User: What is the target?

Reply: It is a serine acetyltransferase from Paenibacillus, possibly a single domain of it.

User: Where does the starting minibinder sit?
Target: MESYRKNGTTFLNHLHSDQYAIFLWFLSNTVWKESGNTALANKIFYINKALHGFSCMYDTNLPNIFLLFHTVGTVLGKAEYSDFLVVGQGSTVGAQNGIYPKLGKGVSLLPYSSIVGNCIIGDRVSVGIGASVYEKNIESGMVVYREMDGSIRCKFKQRCWAQQHFLIDI
Starting binder: MDEIIKEYENSGDPEALAFVKTIIETLKIVKEASEKSKISEADKKAFKKGPERVEEASKASKGFDASMFLRAFRAVLS

The predicted pose of the binder on its target:
């Protein structure tokens, strides 16, 4: 994760793009919820997808507090999300056989990770780079990671990945 | 609008200025689409509430400063 430098250029460039993607998503969702103008909400969704490579439909129930990093290739489906979500680029939350995952608070998807199908994901779970959770439940506090041979493993970690990005203890 | 652009011109940061201009251009597209719809007045409520949700998210996060987006948004869609 990039630490914020005191010269303004590095801060502005990185934060502008990721924050812009979050802003456009909130705008699209709020248009849908408050005005019902689905044509406008859909246009904002397409703009966000075109600019940032971020695919998240305007009627998805993302939490009130979440962060996106680098966004390109990320697809967030209509799962159940909770606050303090952190999502790196190229990550997927999606359905299998019409069933979407349910994510607890403080879940992080590190780059190129995925959570797909009937998954109940506990609080403070981190899905590591390139790791996938498919049709499995993961207990709170676990780090899911991919071994060199492709096997998926879990280990407990006291402080979740997401915590570094939020002022409130998760 | 001109006030926001002038502020970034005075900052001496050409990348920030270019980014702010890009945000403004995008928001003009959104505004035009809203004005062409038959429910553009309902969209104004959303244009007020959307920034409020972003501001709440910003307060909870380390290093997430939404002020530039909110100022640009209000300048274009007010």
């Amino acid at each position: 994760m990039e630490s914020y430098r005191k010269n303004g250029t590095t801060f502005l460039n990185h934060l502008h793009s990721d924050q812009y993607a979050i802003f456009l998503w909130f705008l699209s969702n709020t248009v849908w919820k408050e005005s019902g103008n689905t044509a406008l909400a859909n246009k904002i969704f397409y703009i966000n997808k075109a600019l940032h490579g971020f695919s998240c439909m305007y009627d998805t129930n993302l939490p009130n507090i979440f962060l996106l990093f680098h966004t390109v290739g990320t697809v967030l489906g209509k799962a159940e999300y909770s606050d303090f979500l952190v999502v790196g680029q190229g990550s997927t939350v999606g359905a299998q056989n019409g069933i979407y995952p349910k994510l607890g608070k403080g879940v992080s998807l590190l780059p190129y990770s995925s959570i797909v199908g009937n998954c109940i994901i506990g609080d403070r779970v981190s899905v590591g780079i390139g790791a996938s959770v498919y049709e499995k439940n993961i207990e709170s506090g676990m780090v899911v990671y991919r071994e060199m041979d492709g096997s998926i493993r879990c280990k407990f970690k006291q402080r979740c990945w997401a915590q570094q990005h939020f002022l409130i203890d998760i | 609008m001109d006030e926001i652009i002038k502020e970034y011109e005075n900052s001496g940061d050409p990348e920030a200025l270019a980014f702010v201009k890009t945000i403004i251009e995008t928001l003009k597209i959104v505004k035009e689409a809203s004005e062409k719809s038959k429910i553009s007045e309902a969209d104004k409520k959303a244009f007020k509430k959307g920034p409020e949700r972003v501001e709440e998210a910003s307060k909870a996060s380390k290093g997430f400063d939404a002020s530039m987006f909110l100022r640009a948004f209000r300048a274009v869609l007010s």

Reply: It covers a largely hydrophobic helical surface, including target Tyr20, Phe23, Phe26 and Leu27, and reaches loops around Asn37 and Leu167. All structures and binding effects here are model predictions, so experiments might show something different.

User: Is Glu15Met+Asp65Gly likely to be harmful to binding?

Reply: Yes, likely very harmful. Binder Glu15, in helix 2, hydrogen-bonds to target Asn13, while loop residue Asp65 grazes target Gln19. The variant has no reliable placement. Losing that bond or loosening the loop could be responsible, but the edits cannot be separated. The starting design remains the current lead.

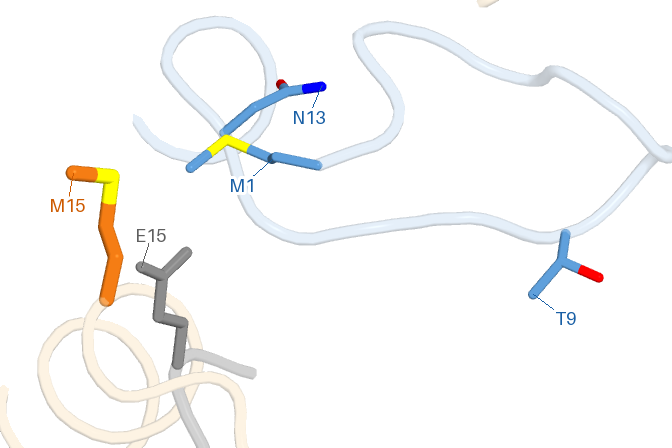
Glu15Met near target Met1, Thr9 and Asn13, with the old side chain gray, the new one orange and target residues blue. Each close-up shows one of several predicted models, with close polar atoms joined by dashes; some don't hold up in repeat predictions, and the text doesn't count them.

User: Is binding lower or higher after Arg53Ile?

Reply: Much lower, by prediction. From helix 3, Arg53 lies against target Phe26 and hydrogen-bonds to Asn29 and Thr30. With isoleucine, no convincing complex forms. Those bonds probably outweigh any repulsion from nearby target Lys33.

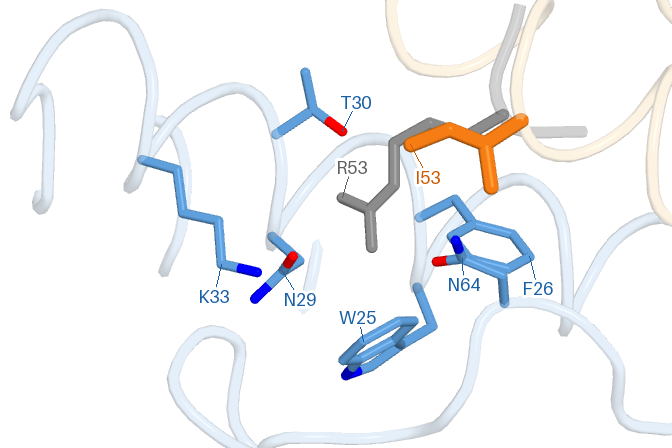
Arg53Ile with target Phe26, Asn29, Thr30 and Lys33.

User: Is Ala60Gly a gain-of-affinity substitution?

Reply: No, predicted affinity drops sharply. Ala60, ending helix 3, touches target Ile65 and makes a backbone hydrogen bond with Leu167. Glycine leaves the binding mode uncertain, perhaps because it removes the methyl contact and makes that backbone more flexible.

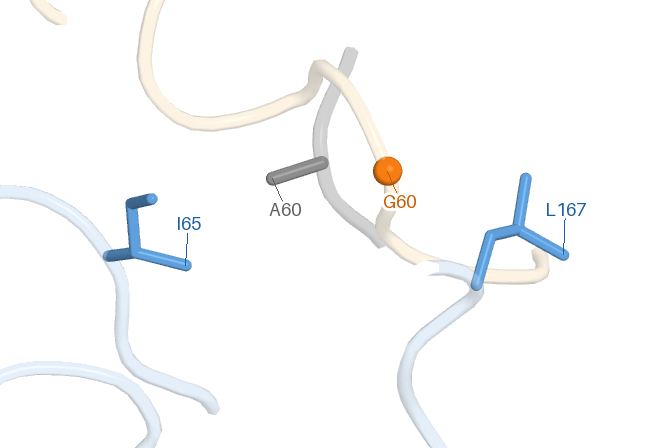
Ala60Gly beside target Ile65 and Leu167.

User: Explain what Lys62Glu does to binding.

Reply: It is expected to impair binding severely. Loop residue Lys62 rests along target His165, Phe166 and Leu167, with a backbone bond to His165. Glutamate might seem to suit nearby target Arg159, yet the variant finds no dependable fit. Lysine's long aliphatic stretch may matter more than its charge.

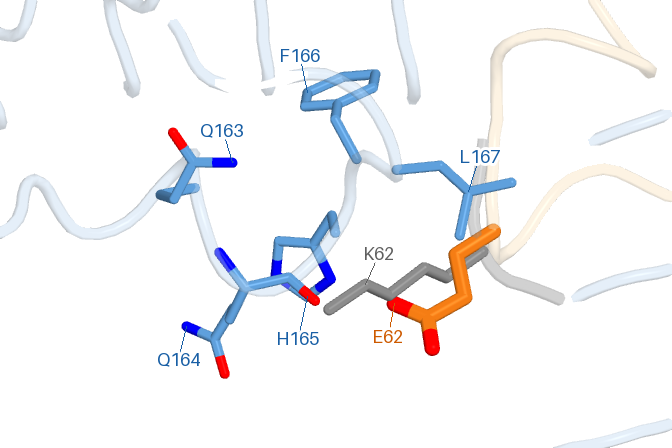
Lys62Glu beside target Gln163 through Leu167.

User: Is Ala46His likely to hurt binding?

Reply: Yes, likely a great deal. Ala46, in helix 3, nestles against target Thr30 and Val31. The histidine variant cannot be placed with confidence, which suggests too little room for a ring.

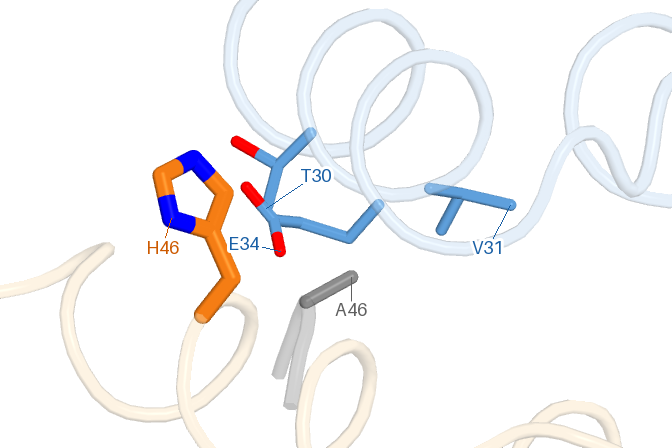
Ala46His facing target Thr30, Val31 and Glu34.

User: Does Ile39Tyr lower or raise binding?

Reply: It lowers predicted binding greatly. Ile39, in the loop before helix 3, touches target Asn37. With tyrosine this design has no trustworthy pose, and the contacts do not say why.

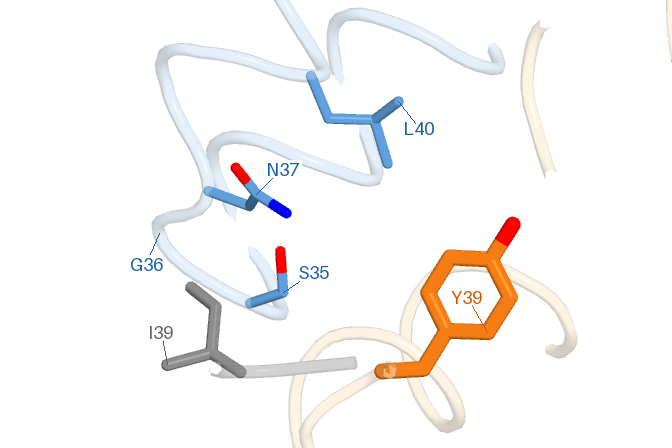
Ile39Tyr laid onto the earlier design's pose, with target Ser35, Gly36, Asn37 and Leu40.

User: Does Ala16Leu gain affinity?

Reply: Yes, predicted affinity improves greatly, and this becomes the current lead. Ala16, in helix 2, only brushes target Leu12, and leucine lightly touches both Leu12 and His16. Extra hydrophobic cover may help, though such faint contacts hardly explain so large a gain.

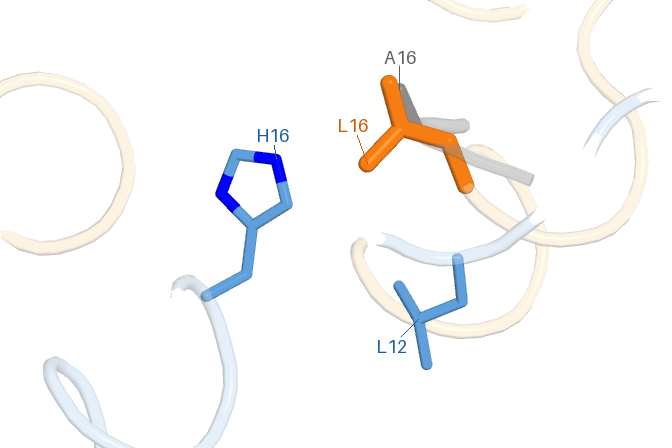
Ala16Leu near target Leu12 and His16.

User: What does Pro14Glu do to binding?

Reply: It is predicted to impair binding heavily. Pro14 has no lasting target contact, yet glutamate leaves the complex poorly defined. The effect may be indirect, with proline setting the start of helix 2.

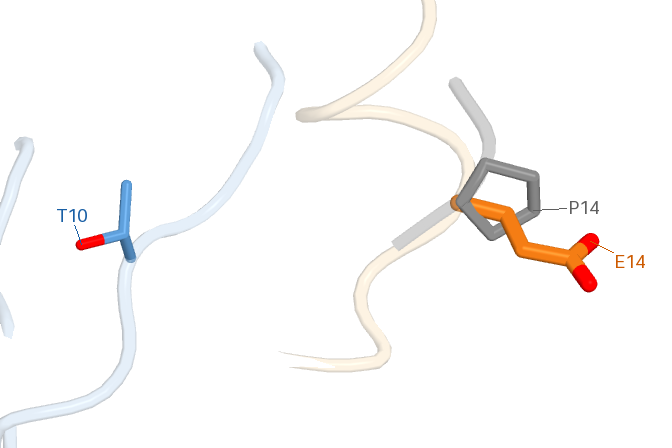
Pro14Glu near target Thr10.

User: Is Gly50Ala likely to be harmful?

Reply: Yes, likely very harmful. Gly50, in helix 3, skims target Thr30, whereas alanine presses against Leu27 and Thr30. Contacts shift elsewhere: binder Thr26 trades target Ile47 for Leu51, binder Phe19 leaves target Tyr20, and binder Ser37 loses its hydrogen bond to target Asn37. The added methyl may unsettle the fit in this design.

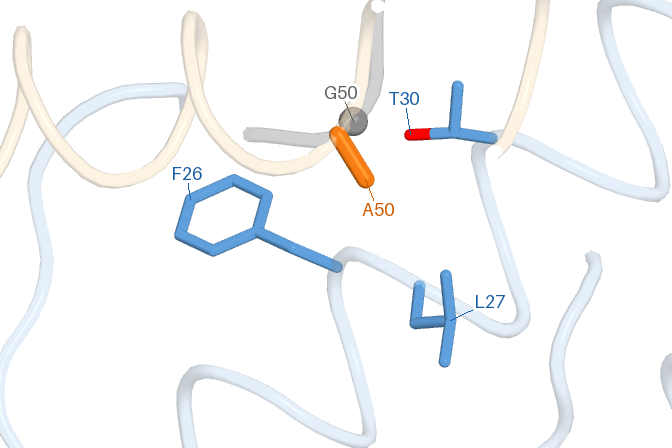
Gly50Ala facing target Phe26, Leu27 and Thr30.

User: Is binding lower or higher after Ile39Tyr+Gly50Ala?

Reply: Higher, by prediction, and both edits join Leu16 in the current lead. Tyr39 reaches target Gly36 as well as Asn37, and Ala50 again meets Leu27 and Thr30. Binder Val30 gains target Leu27 and Leu40, while binder Phe47 loses Leu40.

Each edit fares badly alone, so context matters. Tyrosine may steady the loop end enough to accommodate Ala50. However, its earlier design lacks Leu16, so it may not need Ala50 itself.

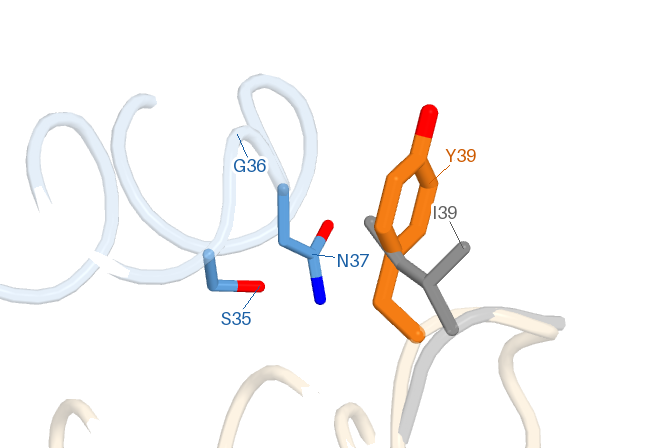
Ile39Tyr beside target Ser35, Gly36 and Asn37.

User: Is Tyr39Phe a gain-of-affinity substitution?

Reply: No, it greatly reduces predicted affinity. The ring leaves target Gly36 and Asn37 for Leu40, and helix 2 contacts rearrange, with binder Leu27 losing target Phe23. Tyrosine shows no hydrogen bond here, but its hydroxyl may keep the ring by the polar loop instead of a greasier neighbor.

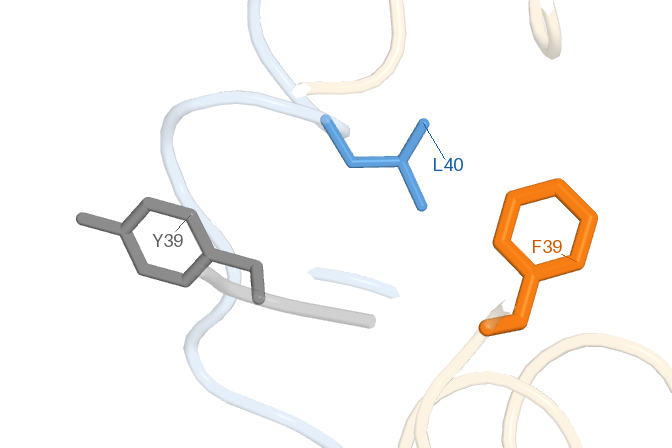
Tyr39Phe with target Leu40, the old binder laid onto the new pose.

User: Explain what Thr26Asp does to binding.

Reply: It enhances predicted binding and is carried into the current lead. In helix 2, Thr26 hydrogen-bonds to target Tyr20 and touches Ile47. Aspartate keeps the bond and lies against Tyr20 instead of Ile47. A carboxylate may be the better acceptor for the tyrosine hydroxyl. Binder Phe47 also regains target Leu40, while binder Val30 loses target Leu27.

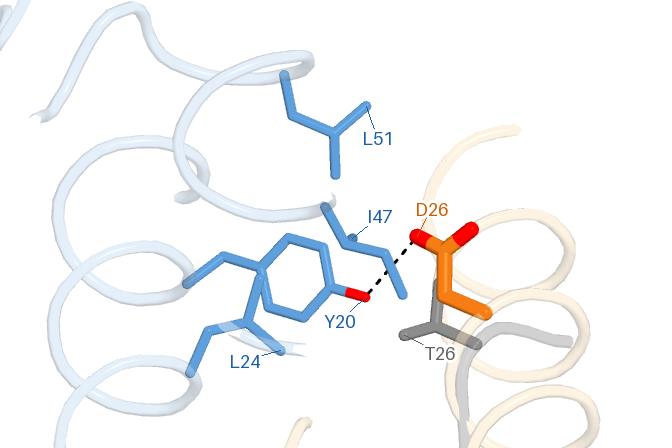
Thr26Asp among target Tyr20, Leu24, Ile47 and Leu51.

User: Is Ser61Thr+Phe69Val likely to harm binding?

Reply: No, likely neutral, so the current lead stays. Thr61 keeps serine's loop contacts with target Leu67 and Phe166. In helix 4, Val69 still meets target Tyr20 and Phe23 but no longer Gln19, whose hydrogen bond to the binder backbone moves from Gly63 to Asp65. Keeping the hydrophobic contacts may be enough.

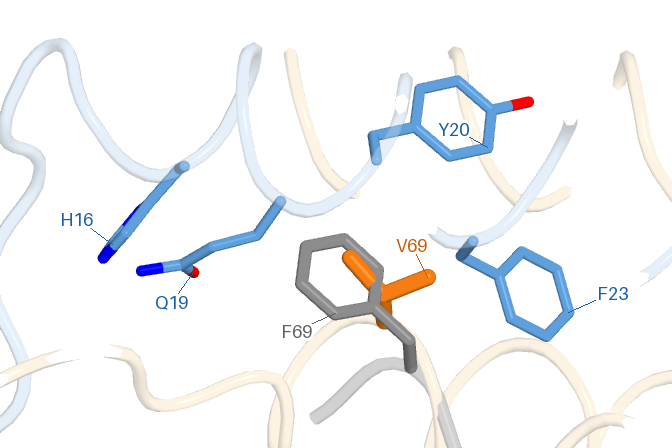
Phe69Val facing target His16, Gln19, Tyr20 and Phe23.

User: Is binding lower or higher with Leu27Met+Ala60Leu?

Reply: It is computed to be much lower. Binder Leu27, in helix 2, sits against target Phe23, whereas methionine only grazes target Leu24 and Leu27. Leu60 keeps alanine's contacts and adds target Ile168. Meanwhile, binder Tyr39 slips from target Gly36 and Asn37 to Leu40, as Phe39 does. Either edit could be shifting the binder.

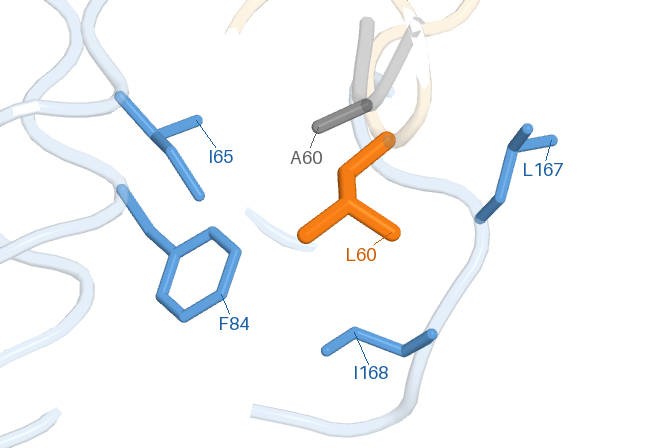
Ala60Leu with target Ile65, Phe84, Leu167 and Ile168.

User: Does Ile23Val+Ala46Gly gain affinity?

Reply: No, predicted affinity is essentially unchanged, and neither edit is kept. Val23, in helix 2, preserves isoleucine's contact with target Tyr20. Gly46 gives up alanine's close fit with target Thr30 and Val31, just brushing Thr30 and Glu34. Binder Phe47 picks up Val31, which may compensate.

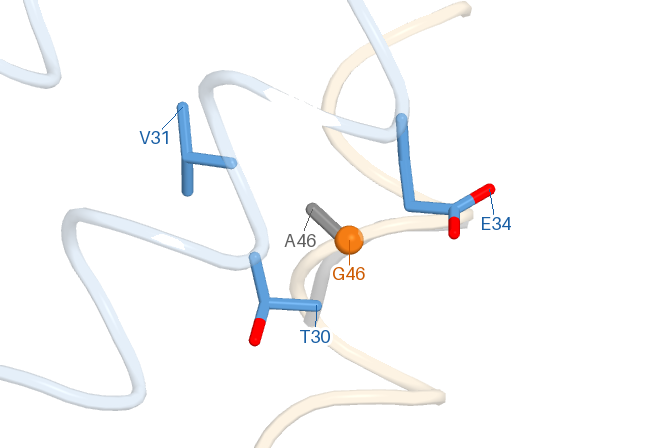
Ala46Gly facing target Thr30, Val31 and Glu34.

User: What does Ala46Leu+Ala57Phe do to binding?

Reply: It is expected to impair binding badly. Both alanines lie in helix 3, Ala46 against target Thr30 and Val31, and Ala57 against Phe26. With the larger side chains, no credible complex emerges. Crowding is plausible and would match His46, but neither edit is isolated.

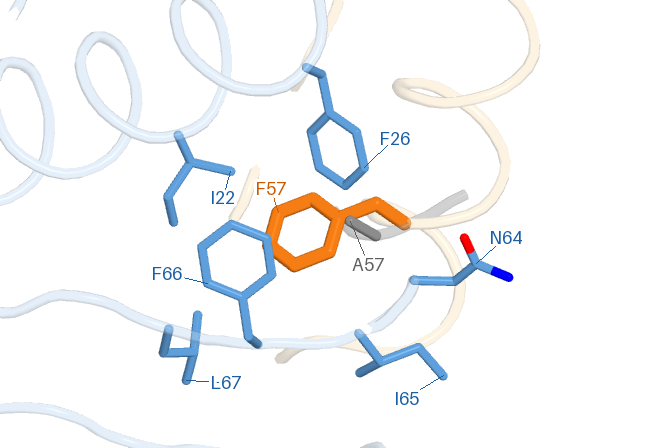
Ala57Phe near target Ile22, Phe26, Ile65 and Leu67.

User: Which design is best overall?

Reply: The one carrying Ala16Leu+Thr26Asp+Ile39Tyr+Gly50Ala, which is predicted to bind far better than the start, with a confidently modelled interface.
Its sequence: MDEIIKEYENSGDPELLAFVKTIIEDLKIVKEASEKSKYSEADKKAFKKAPERVEEASKASKGFDASMFLRAFRAVLS

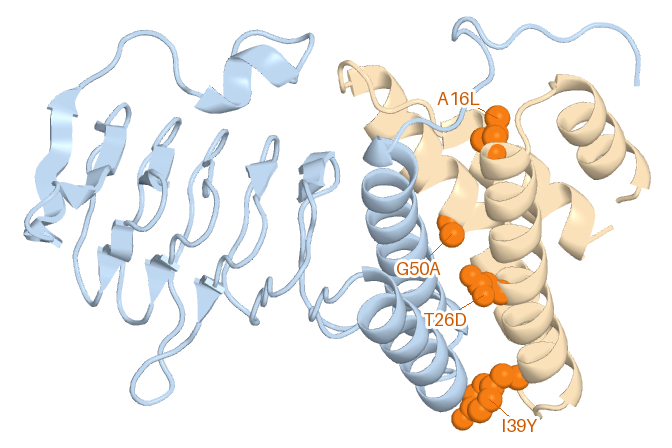
The final complex, with the target pale blue, the binder pale orange and side chains that differ from the start as orange spheres.

User: What does this target want from a binder?

Reply: The predictions favor a hydrophobic center, with binder Phe19, Ile23, Leu27, Phe47, Val54, Phe69 and Phe73 covering target Tyr20, Phe23, Phe26 and Leu27. Valine appears tolerable at binder positions 23 and 69. At one edge, they favor Leu16, which in the final model lies against target Phe11 and Leu12.

Polar groups are favored at specific spots: binder Asp26 at target Tyr20, binder Arg53 at target Asn29 and Thr30, and binder Tyr39 beside target Gly36 and Asn37. Binder Ala60 and Lys62 hold the backbone at target Leu167 and His165.

Along helix 3, the predictions favor small residues: alanine or glycine at 46, alanine at 57 and 60, and alanine at 50 when Tyr39 accompanies it. They argue against bulk at 46, glycine at 60, isoleucine at 53, phenylalanine at 39, and glutamate at 14 or 62.